The target was a bacterial phosphoribosylglycinamide formyltransferase, an enzyme of purine biosynthesis.

Target sequence: MNIAVFASHGGSDLQAIIDGCRDGRINATVKVVISNNRDSMALVRSNGEGIPNYHMSVKKYGSEEALAKEILNVLNQYSIDMIFLAGYMRMLHISILEKYNNRVFNIHPALLPKFGGKGMYGMNVHTAVIAAKEKETGVTIHRVNAEYDSGEIVAQTKVNVYENDTPEILADRVLEREHEFLVEVISDIVCGKIPLG

The starting design was a minibinder of 86 residues: SAEAERELNRRSFEEAARVVARRGKASSLEEARRKLVALFQYVFGDDFELDTYLNGDPEANRSLREEARATLLGIAELGLFYDPRR

Backbone model:
């Protein structure tokens, strides 16, 4: 089972996936890492782990179509079975989603459909959860398909919100569970408990 | 038209910058503009260059322009600004 991971920044989710593959919790291999940011820590982590990695952007390849074609070439080169979007801030081109139909997954630090949509990334999510006085938040893993911004919810996990939480305290609690949860779900995909394709 | 769309992008960017400054997220309009550029570089990587966004071909990288416009609207109308470098 060959995984491509897309990440825009820090890559702490990427690191959790790499660690889970290395220690046998996930019976798969991260074969390639792609980022839209040349200087992202995700690419630095990939280099440190000896994993092939690429900075890929519209500017580098000249058009959205040329970028999509080159991403598809890379995914084919590494015989990728599934794509995991782990803090990836851009939408994948429709041609990629069609080629990898039902094999693209995303992770979001909220209980979708709540607190999703445009602008709901990073600290904005946790700030909105606290402002709404929610007693629970969580992490959602869902498929990404060609027809809308979010597809079928594959799995969710709940995280408590306490009365005196700051967005920063909540974010740290969610992220800790997020790292555990993504390994559990990817393992379930790889072993066939969650359908792939 | 292309020029009408460029003007809309310029106005949207400036309005969002004014909101960032008014809400105390920046000490001046110039700092607010720099923070918006930093946010878009965080989101879009090297695909975002301010001059190209404001003055370039609106058909180039259409998906980025649509995403950026939605972000500017969220900031201007709802105050949804997050400084990723803080």
């Amino acid at each position: 089972m060959n995984i491509a991971v897309f990440a825009s920044h820090g890559g702490s989710d990427l690191q959790a996936i790499i660690d889970g593959c290395r220690d046998g919790r996930i019976n798969a291999t991260v074969k390639v890492v792609i980022s839209n940011n040349r200087d992202s820590m995700a690419l630095v982590r990939s280099n440190g782990e000896g994993i092939p990695n690429y900075h890929m952007s519209v500017k580098k390849y000249g058009s959205e179509e040329a970028l999509a074609k080159e991403i598809l070439n890379v995914l084919n080169q590494y015989s990728i079975d599934m794509i995991f979007l782990a803090g990836y801030m851009r939408m994948l081109h429709i041609s990629i989603l069609e080629k990898y139909n039902n094999r693209v997954f995303n992770i979001h630090p909220a209980l979708l459909p709540k607190f999703g949509g445009k602008g709901m990334y990073g600290m904005n999510v946790h700030t909105a959860v606290i402002a709404a006085k929610e007693k629970e938040t969580g992490v959602t893993i869902h498929r990404v398909n060609a027809e809308y911004d979010s597809g079928e919810i594959v799995a969710q996990t709940k995280v408590n919100v306490y009365e005196n939480d700051t967005p920063e305290i909540l974010a740290d609690r969610v992220l800790e569970r997020e790292h555990e949860f993504l390994v559990e779900v990817i393992s379930d995909i790889v072993c066939g408990k969650i359908p792939l394709g | 038209s292309a020029e009408a769309e460029r003007e809309l992008n310029r106005r949207s960017f400036e309005e969002a910058a004014r909101v960032v400054a008014r809400r105390g997220k920046a000490s001046s309009l110039e700092e607010a503009r720099r923070k918006l550029v930093a946010l878009f570089q965080y989101v879009f990587g090297d695909d975002f260059e301010l001059d190209t966004y404001l003055n370039g071909d609106p058909e180039a990288n259409r998906s980025l322009r649509e995403e950026a416009r939605a972000t500017l609207l969220g900031i201007a109308e709802l105050g949804l600004f997050y400084d990723p470098r803080r």

The site on the target consisted mostly of loops. It included H9, N36 to R38, a stretch from H55 to K59, nearby E64, M89 to M91, and K118 to N124. The binder faced it with helices 2 and 4 and several loops. All structures and changes in binding described here were computed, and none was checked by experiment. Each variant was made from the template, the best design up to that point, and compared with it. Mutations always refer to the binder.

## Variant 1: Y82W/R85A

In the binder's last loop, Y82 lay against target Y121 and M123, while R85 had no lasting contact. Swapping in Y82W/R85A was predicted to give a stronger binder, and this became the template.

W82 met target M89, Y121 and N124, and A85 stayed clear. Binder L80 gained target M120, although binder L39 lost Y121. The broader indole ring may have covered this largely nonpolar patch better, but neither mutation was tested alone.

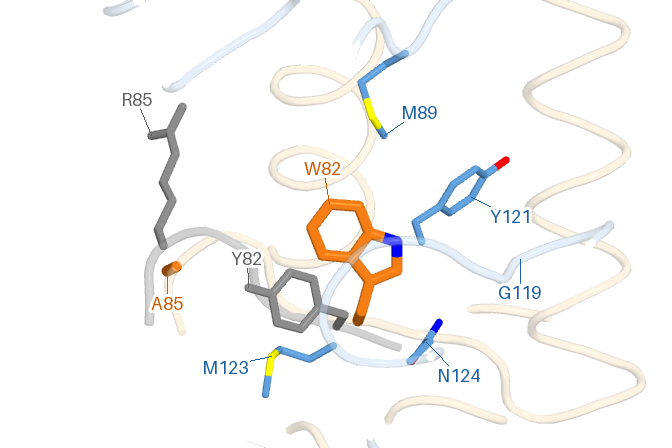
Y82W/R85A near target M89, Y121, M123 and N124, with old side chains in gray, new ones in orange and target residues in blue. Throughout, dashed lines are the polar contacts of just the one model drawn; the text counts only contacts that most of the models share.

## Variant 2: L64I/A70Y

On helix 4, L64 grazed target E64 and R90, and A70 just reached target K118. With L64I/A70Y, the binder was expected to bind less strongly, and the template was kept.

I64 now rested on target R90 and Y70 on K118, so the added contact did not explain the loss. One possibility was that isoleucine, which branches next to the backbone, suited the helix less well than leucine.

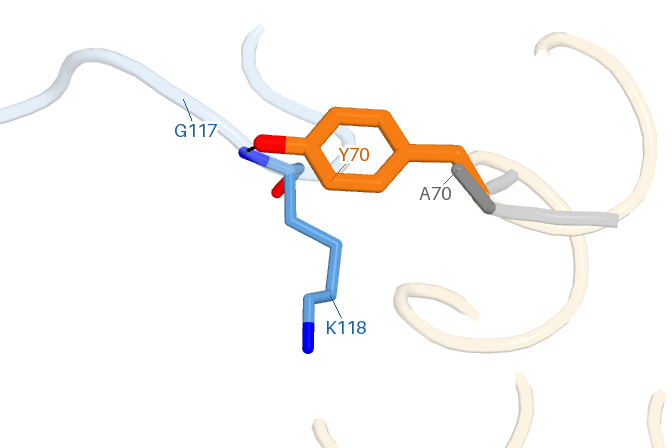
A70Y beside target G117 and K118.

## Variant 3: A70V/W82Y

Binder A70 lay at the edge of target K118, and W82 covered target M89, Y121 and N124. The prediction was that A70V/W82Y left binding about unchanged, so the template stayed.

V70 leaned on target K118, and the restored tyrosine touched Y121 through N124. Binder L80 lost a backbone hydrogen bond to N124. Either aromatic ring seemed workable at position 82, though valine could have offset a cost of losing tryptophan.

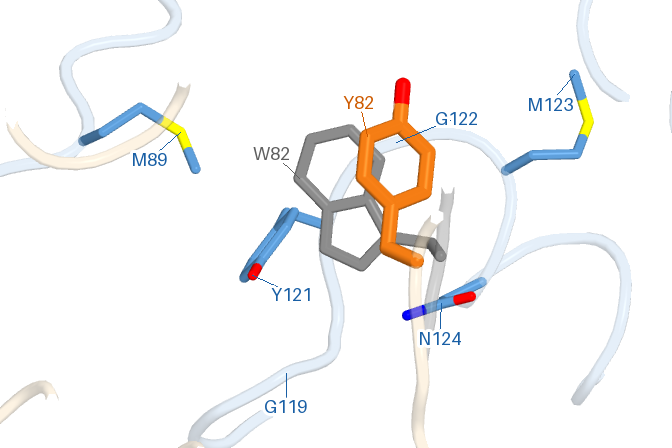
W82Y among target M89, Y121, G122, M123 and N124.

## Variant 4: Q41Y/D46E

Q41, on helix 2, brushed target N37. D46, in the following loop, hydrogen-bonded to target S57 and lay against K59. The predicted effect of Q41Y/D46E on affinity was strongly detrimental, and both were discarded.

No binding mode could be modelled reliably. Glutamate kept the charge but may have carried it too far for the bond to S57. The bulky tyrosine could equally have been responsible.

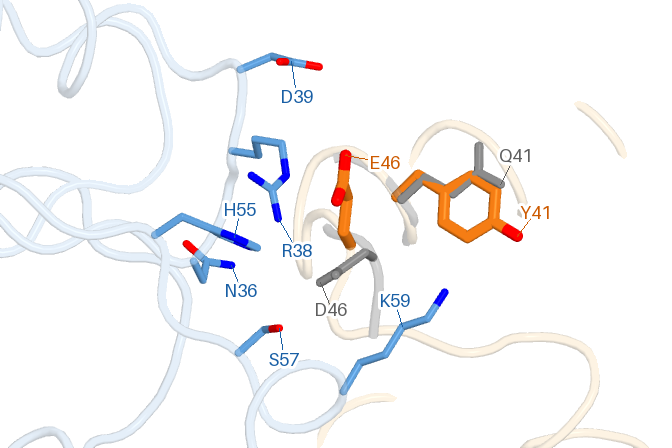
D46E and Q41Y laid onto the template's pose, near target N36, R38, H55, S57 and K59.

## Variant 5: N61L/F81A/R86E

All three positions lay in loops. N61 touched target V58, while F81 and R86 only skimmed target N124 and E168, respectively. Introducing N61L/F81A/R86E gave a much weaker binder in the prediction, and the template stood.

L61 and E86 had no stable contacts, and A81 remained marginal. Binder D46 left target S57 and K59 for N37, R38 and H55, and binder V43 lost its backbone bond to target N36. These distant changes suggested a shift in docking, which could not be traced to one mutation.

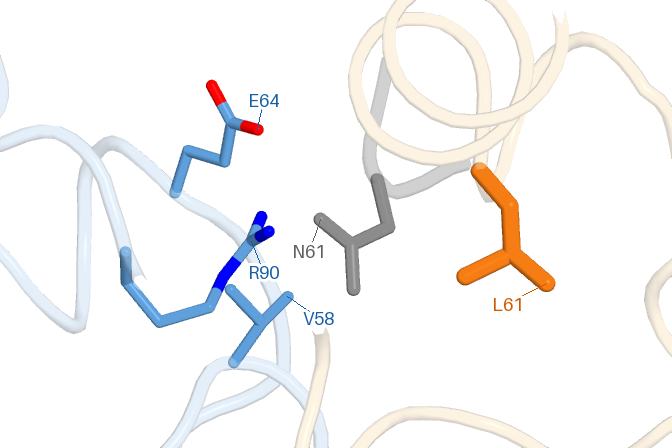
N61L near target V58, E64 and R90.

## Variant 6: Y42Q/V43D/G45K

At the end of helix 2, Y42 rested on target H9 and V43 on M89. Their backbones, with that of loop residue G45, hydrogen-bonded to target H9, N36 and N37. Edited by Y42Q/V43D/G45K, the binder was expected to bind far less strongly, and the variant was dropped.

Its placement on the target was uncertain. Aspartate would put a charge against nonpolar M89, glutamine would remove the ring from H9, and lysine might strain a turn suited to glycine. Any of these could have contributed.

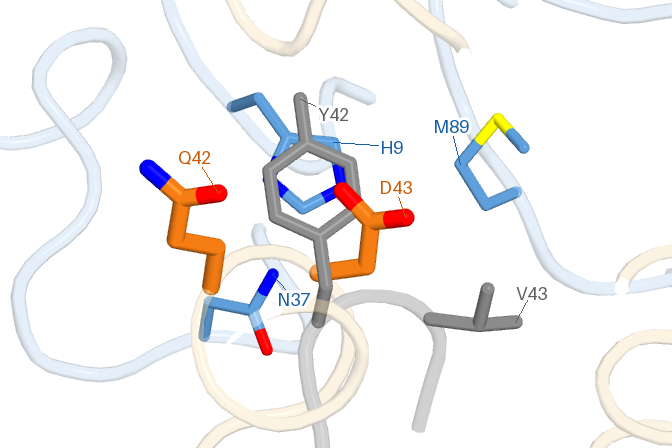
V43D and Y42Q with target H9, N37 and M89.

## Variant 7: F44Q/E67Y/R86I

F44 of helix 2 lay against target R90, while E67 of helix 4 formed a salt bridge with it and touched M91. R86 was at the fringe of target E168. The calculation suggested that F44Q/E67Y/R86I greatly weakened binding, so none was retained.

No dependable pose emerged. Target R90 had lost both an aromatic neighbor and a charged partner, a plausible cause, although the separate effects were unknown.

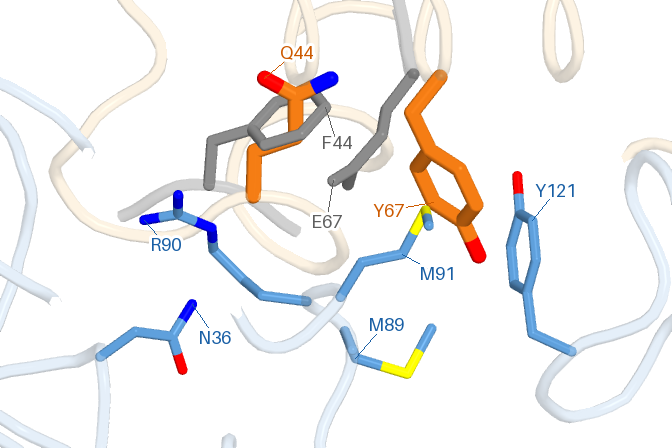
E67Y and F44Q around target M89, R90 and M91.

## Variant 8: Y42I

Binder Y42 lay on target H9, with backbone hydrogen bonds to H9 and N37. For affinity, Y42I was computed to be detrimental, and tyrosine was kept.

I42 still touched target H9 and bonded to N37, but the backbone bond to H9 disappeared. Binder D46 gained a hydrogen bond to target H55, evidently too little to compensate. A flat ring probably fitted the histidine better than a branched aliphatic group.

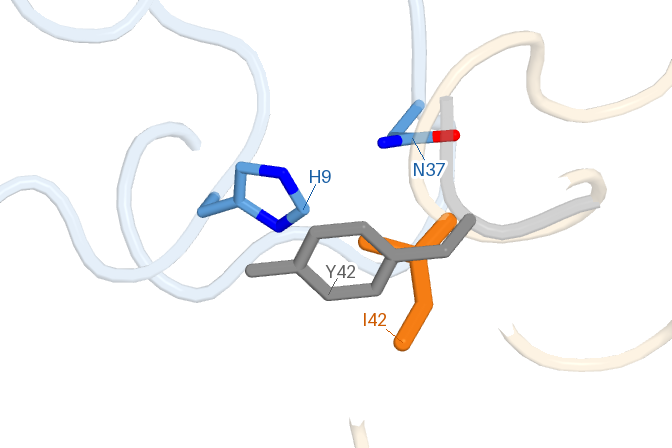
Y42I next to target H9 and N37.

## Variant 9: R62N

R62, at the start of helix 4, hydrogen-bonded through its backbone to target E64. Substituting R62N left a weaker predicted binder, and the template was unchanged.

N62 made only glancing contact with target E64. Since the lost bond belonged to the backbone, the effect was probably indirect. Arginine may have supported the helix better, or its charge may have favored the approach to the glutamate.

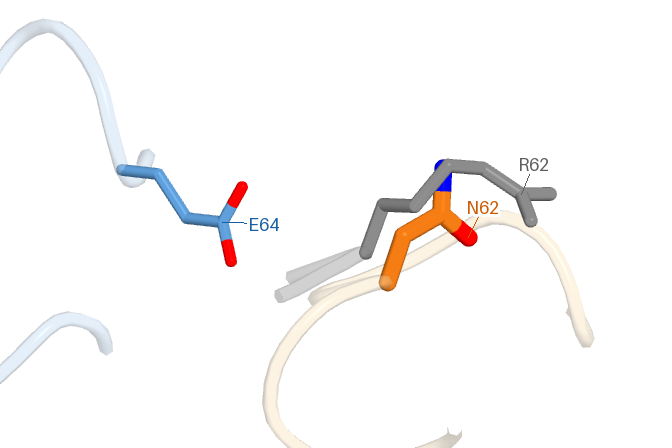
R62N beside target E64.

## Variant 10: D47T/R62Q

Loop residue D47 nestled against target S57 and V58, hydrogen-bonded to the backbone of V58 and K59, and formed a salt bridge with R90. R62 made its backbone bond to target E64. With D47T/R62Q, the binder was predicted to bind much less strongly, and the pair was set aside.

The complex could not be modelled with confidence. Threonine lacks the carboxylate that let D47 accept backbone hydrogen bonds while pairing with arginine. That loss was a likely cause, but replacing R62 had also been costly by itself.

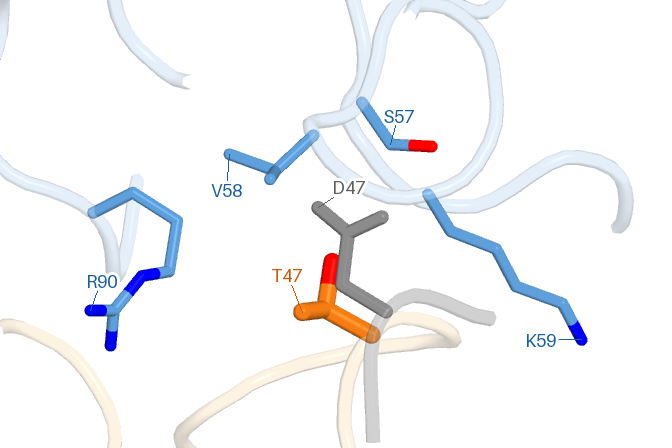
D47T among target S57, V58, K59 and R90.

## Variant 11: D47Y/R62Y

Here tyrosines replaced D47, which linked target S57, V58 and K59 to R90, and R62, which adjoined target E64. The expectation from modelling was that D47Y/R62Y sharply weakened binding, and the template remained.

Again there was no reliable pose. Small and large neutral residues had now both fared poorly at position 47, consistent with a need for the acid, though both came with a change at position 62.

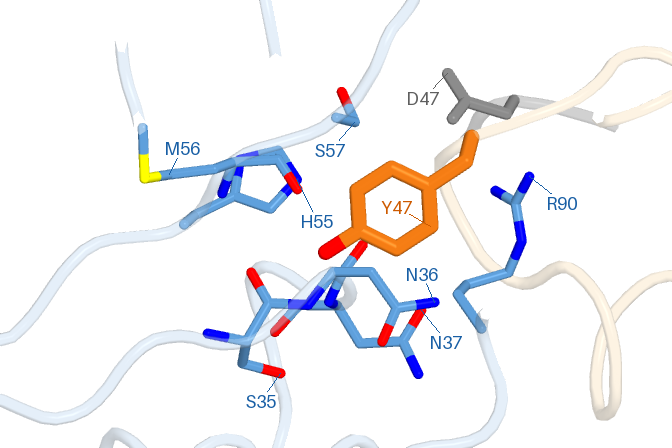
D47Y laid onto the template's pose, near target N36, N37, H55, S57 and R90.

## Variant 12: E66D

E66, on helix 4, had no persistent contact with the target. Essentially no effect on affinity was predicted for E66D, and it was not adopted.

D66 likewise made no contact. Shortening a side chain outside the interface while keeping its charge apparently mattered little.

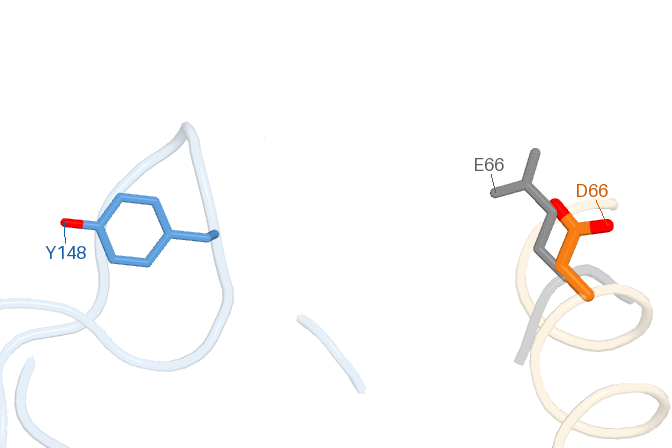
E66D with target Y148.

## Variant 13: E67Q

Binder E67 formed a salt bridge with target R90 and touched M91. Swapping in E67Q produced a stronger predicted binder, which became the template.

Q67 lay against target R90 and M91, hydrogen-bonded to R90, and added bonds to the backbone of M89 and M91. An amide can donate hydrogen bonds as well as accept them, whereas a carboxylate only accepts. This better match to the target loop probably outweighed the lost salt bridge, especially with binder D47 available to pair with R90.

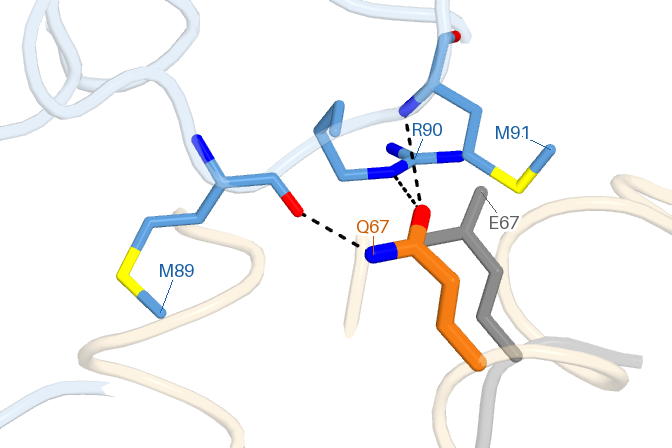
E67Q against target M89, R90 and M91.

## Variant 14: V43L/A70E/T71I

V43 of helix 2 touched target M89 and made a backbone bond to N36. On helix 4, A70 now rested against target K118, and T71 grazed Y121. Carrying V43L/A70E/T71I, the binder was expected to bind more strongly, and all three entered the template.

L43 kept valine's contacts and also reached target Y121, as did I71 and binder L39. E70 only brushed target K118 and G119. Binder L64 settled against target R90, and W82 against M123. A fuller hydrophobic cluster around Y121 was the likeliest explanation, although no mutation was isolated.

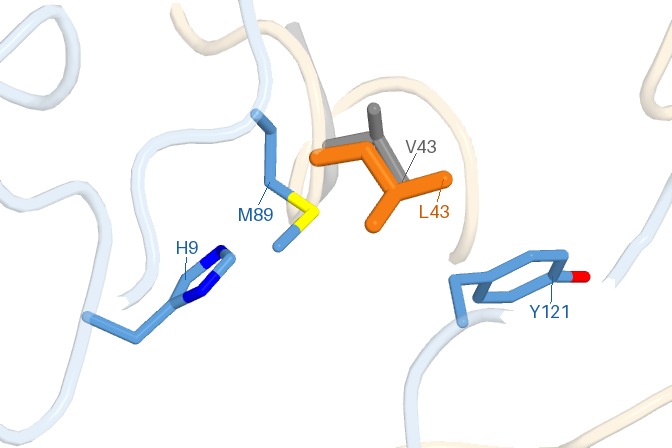
V43L with target H9, M89 and Y121.

## Variant 15: T52E/L64V/L78Q

L64 lay against target R90, whereas T52 on helix 3 and L78 on helix 4 had no regular target contact. The prediction was that T52E/L64V/L78Q weakened binding, so the template was kept.

V64 still touched target R90, and E52 and Q78 remained out of contact, but binder Q67 lost its hydrogen bond to R90. The shorter valine may have supported the arginine less well. The other mutations could also have affected the binder's fold.

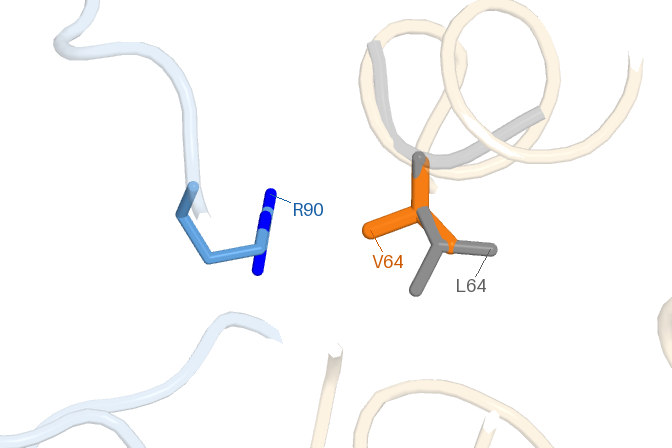
L64V beside target R90.

## Variant 16: D46S

In this template, loop residue D46 formed a salt bridge with target R38, hydrogen-bonded to S57 and touched K59. The computed effect of D46S on affinity was severely detrimental, and aspartate was retained.

S46 held none of these contacts. Serine presumably lacked the charge and reach needed between target R38 and K59. Together with the earlier variant containing D46E, this suggested that length might matter as well as charge.

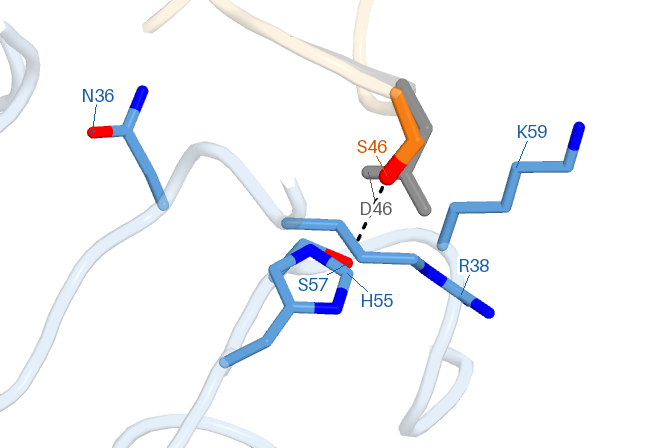
D46S near target R38, H55, S57 and K59.

## Variant 17: S27A/L64V

S27 lay in a loop with no sustained target contact, and L64 rested on target R90. Introducing S27A/L64V left a weaker binder by prediction, and neither mutation was carried forward.

A27 stayed clear and V64 still touched target R90, so the contacts did not explain the result. However, every variant with valine or isoleucine at position 64 had fared worse. Leucine's shape or greater helix propensity may have mattered, though each variant held other mutations.

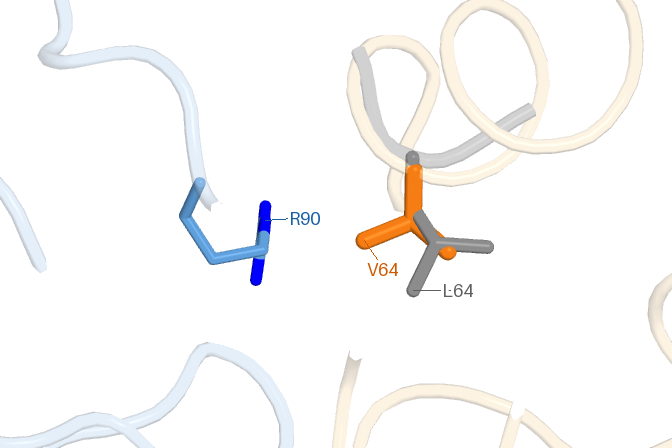
L64V next to target R90.

## What the target wants from a binder

The best design was variant 14, which combined V43L/E67Q/A70E/T71I/Y82W/R85A. It had a confidently modelled interface and was predicted to bind far better than the starting design.

Final sequence: SAEAERELNRRSFEEAARVVARRGKASSLEEARRKLVALFQYLFGDDFELDTYLNGDPEANRSLREQAREILLGIAELGLFWDPAR

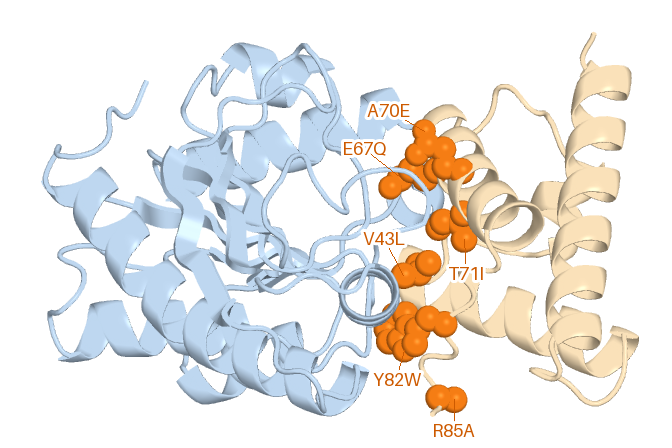
The final complex, with the target in pale blue, the binder in pale orange and side chains that differ from the start as orange spheres.

The predictions favored an acidic binder loop facing target R38, S57 to K59, and R90. Aspartate at position 46 had the most direct support, while D47 and E49 supplied further salt bridges. Around target R90, they favored binder F44 and L64 for packing, N61 and S63 for hydrogen bonds, and a neutral glutamine at position 67 that could also bond to the target backbone.

Around target M89 and Y121, the favored side chains were hydrophobic: L39, L43, I71 and an aromatic residue at position 82. Tyrosine was preferred at position 42, against target H9, and arginine at position 62, beside target E64. Binder positions 42, 43 and 45 also anchored the complex through backbone bonds to target H9, N36 and N37.

The predictions argued against removing the acid at position 46, putting isoleucine at 42 or putting asparagine at 62. Less certainly, because the mutations came in groups, they argued against replacing D47, F44 or N61, placing a charge at 43, or using valine or isoleucine at 64.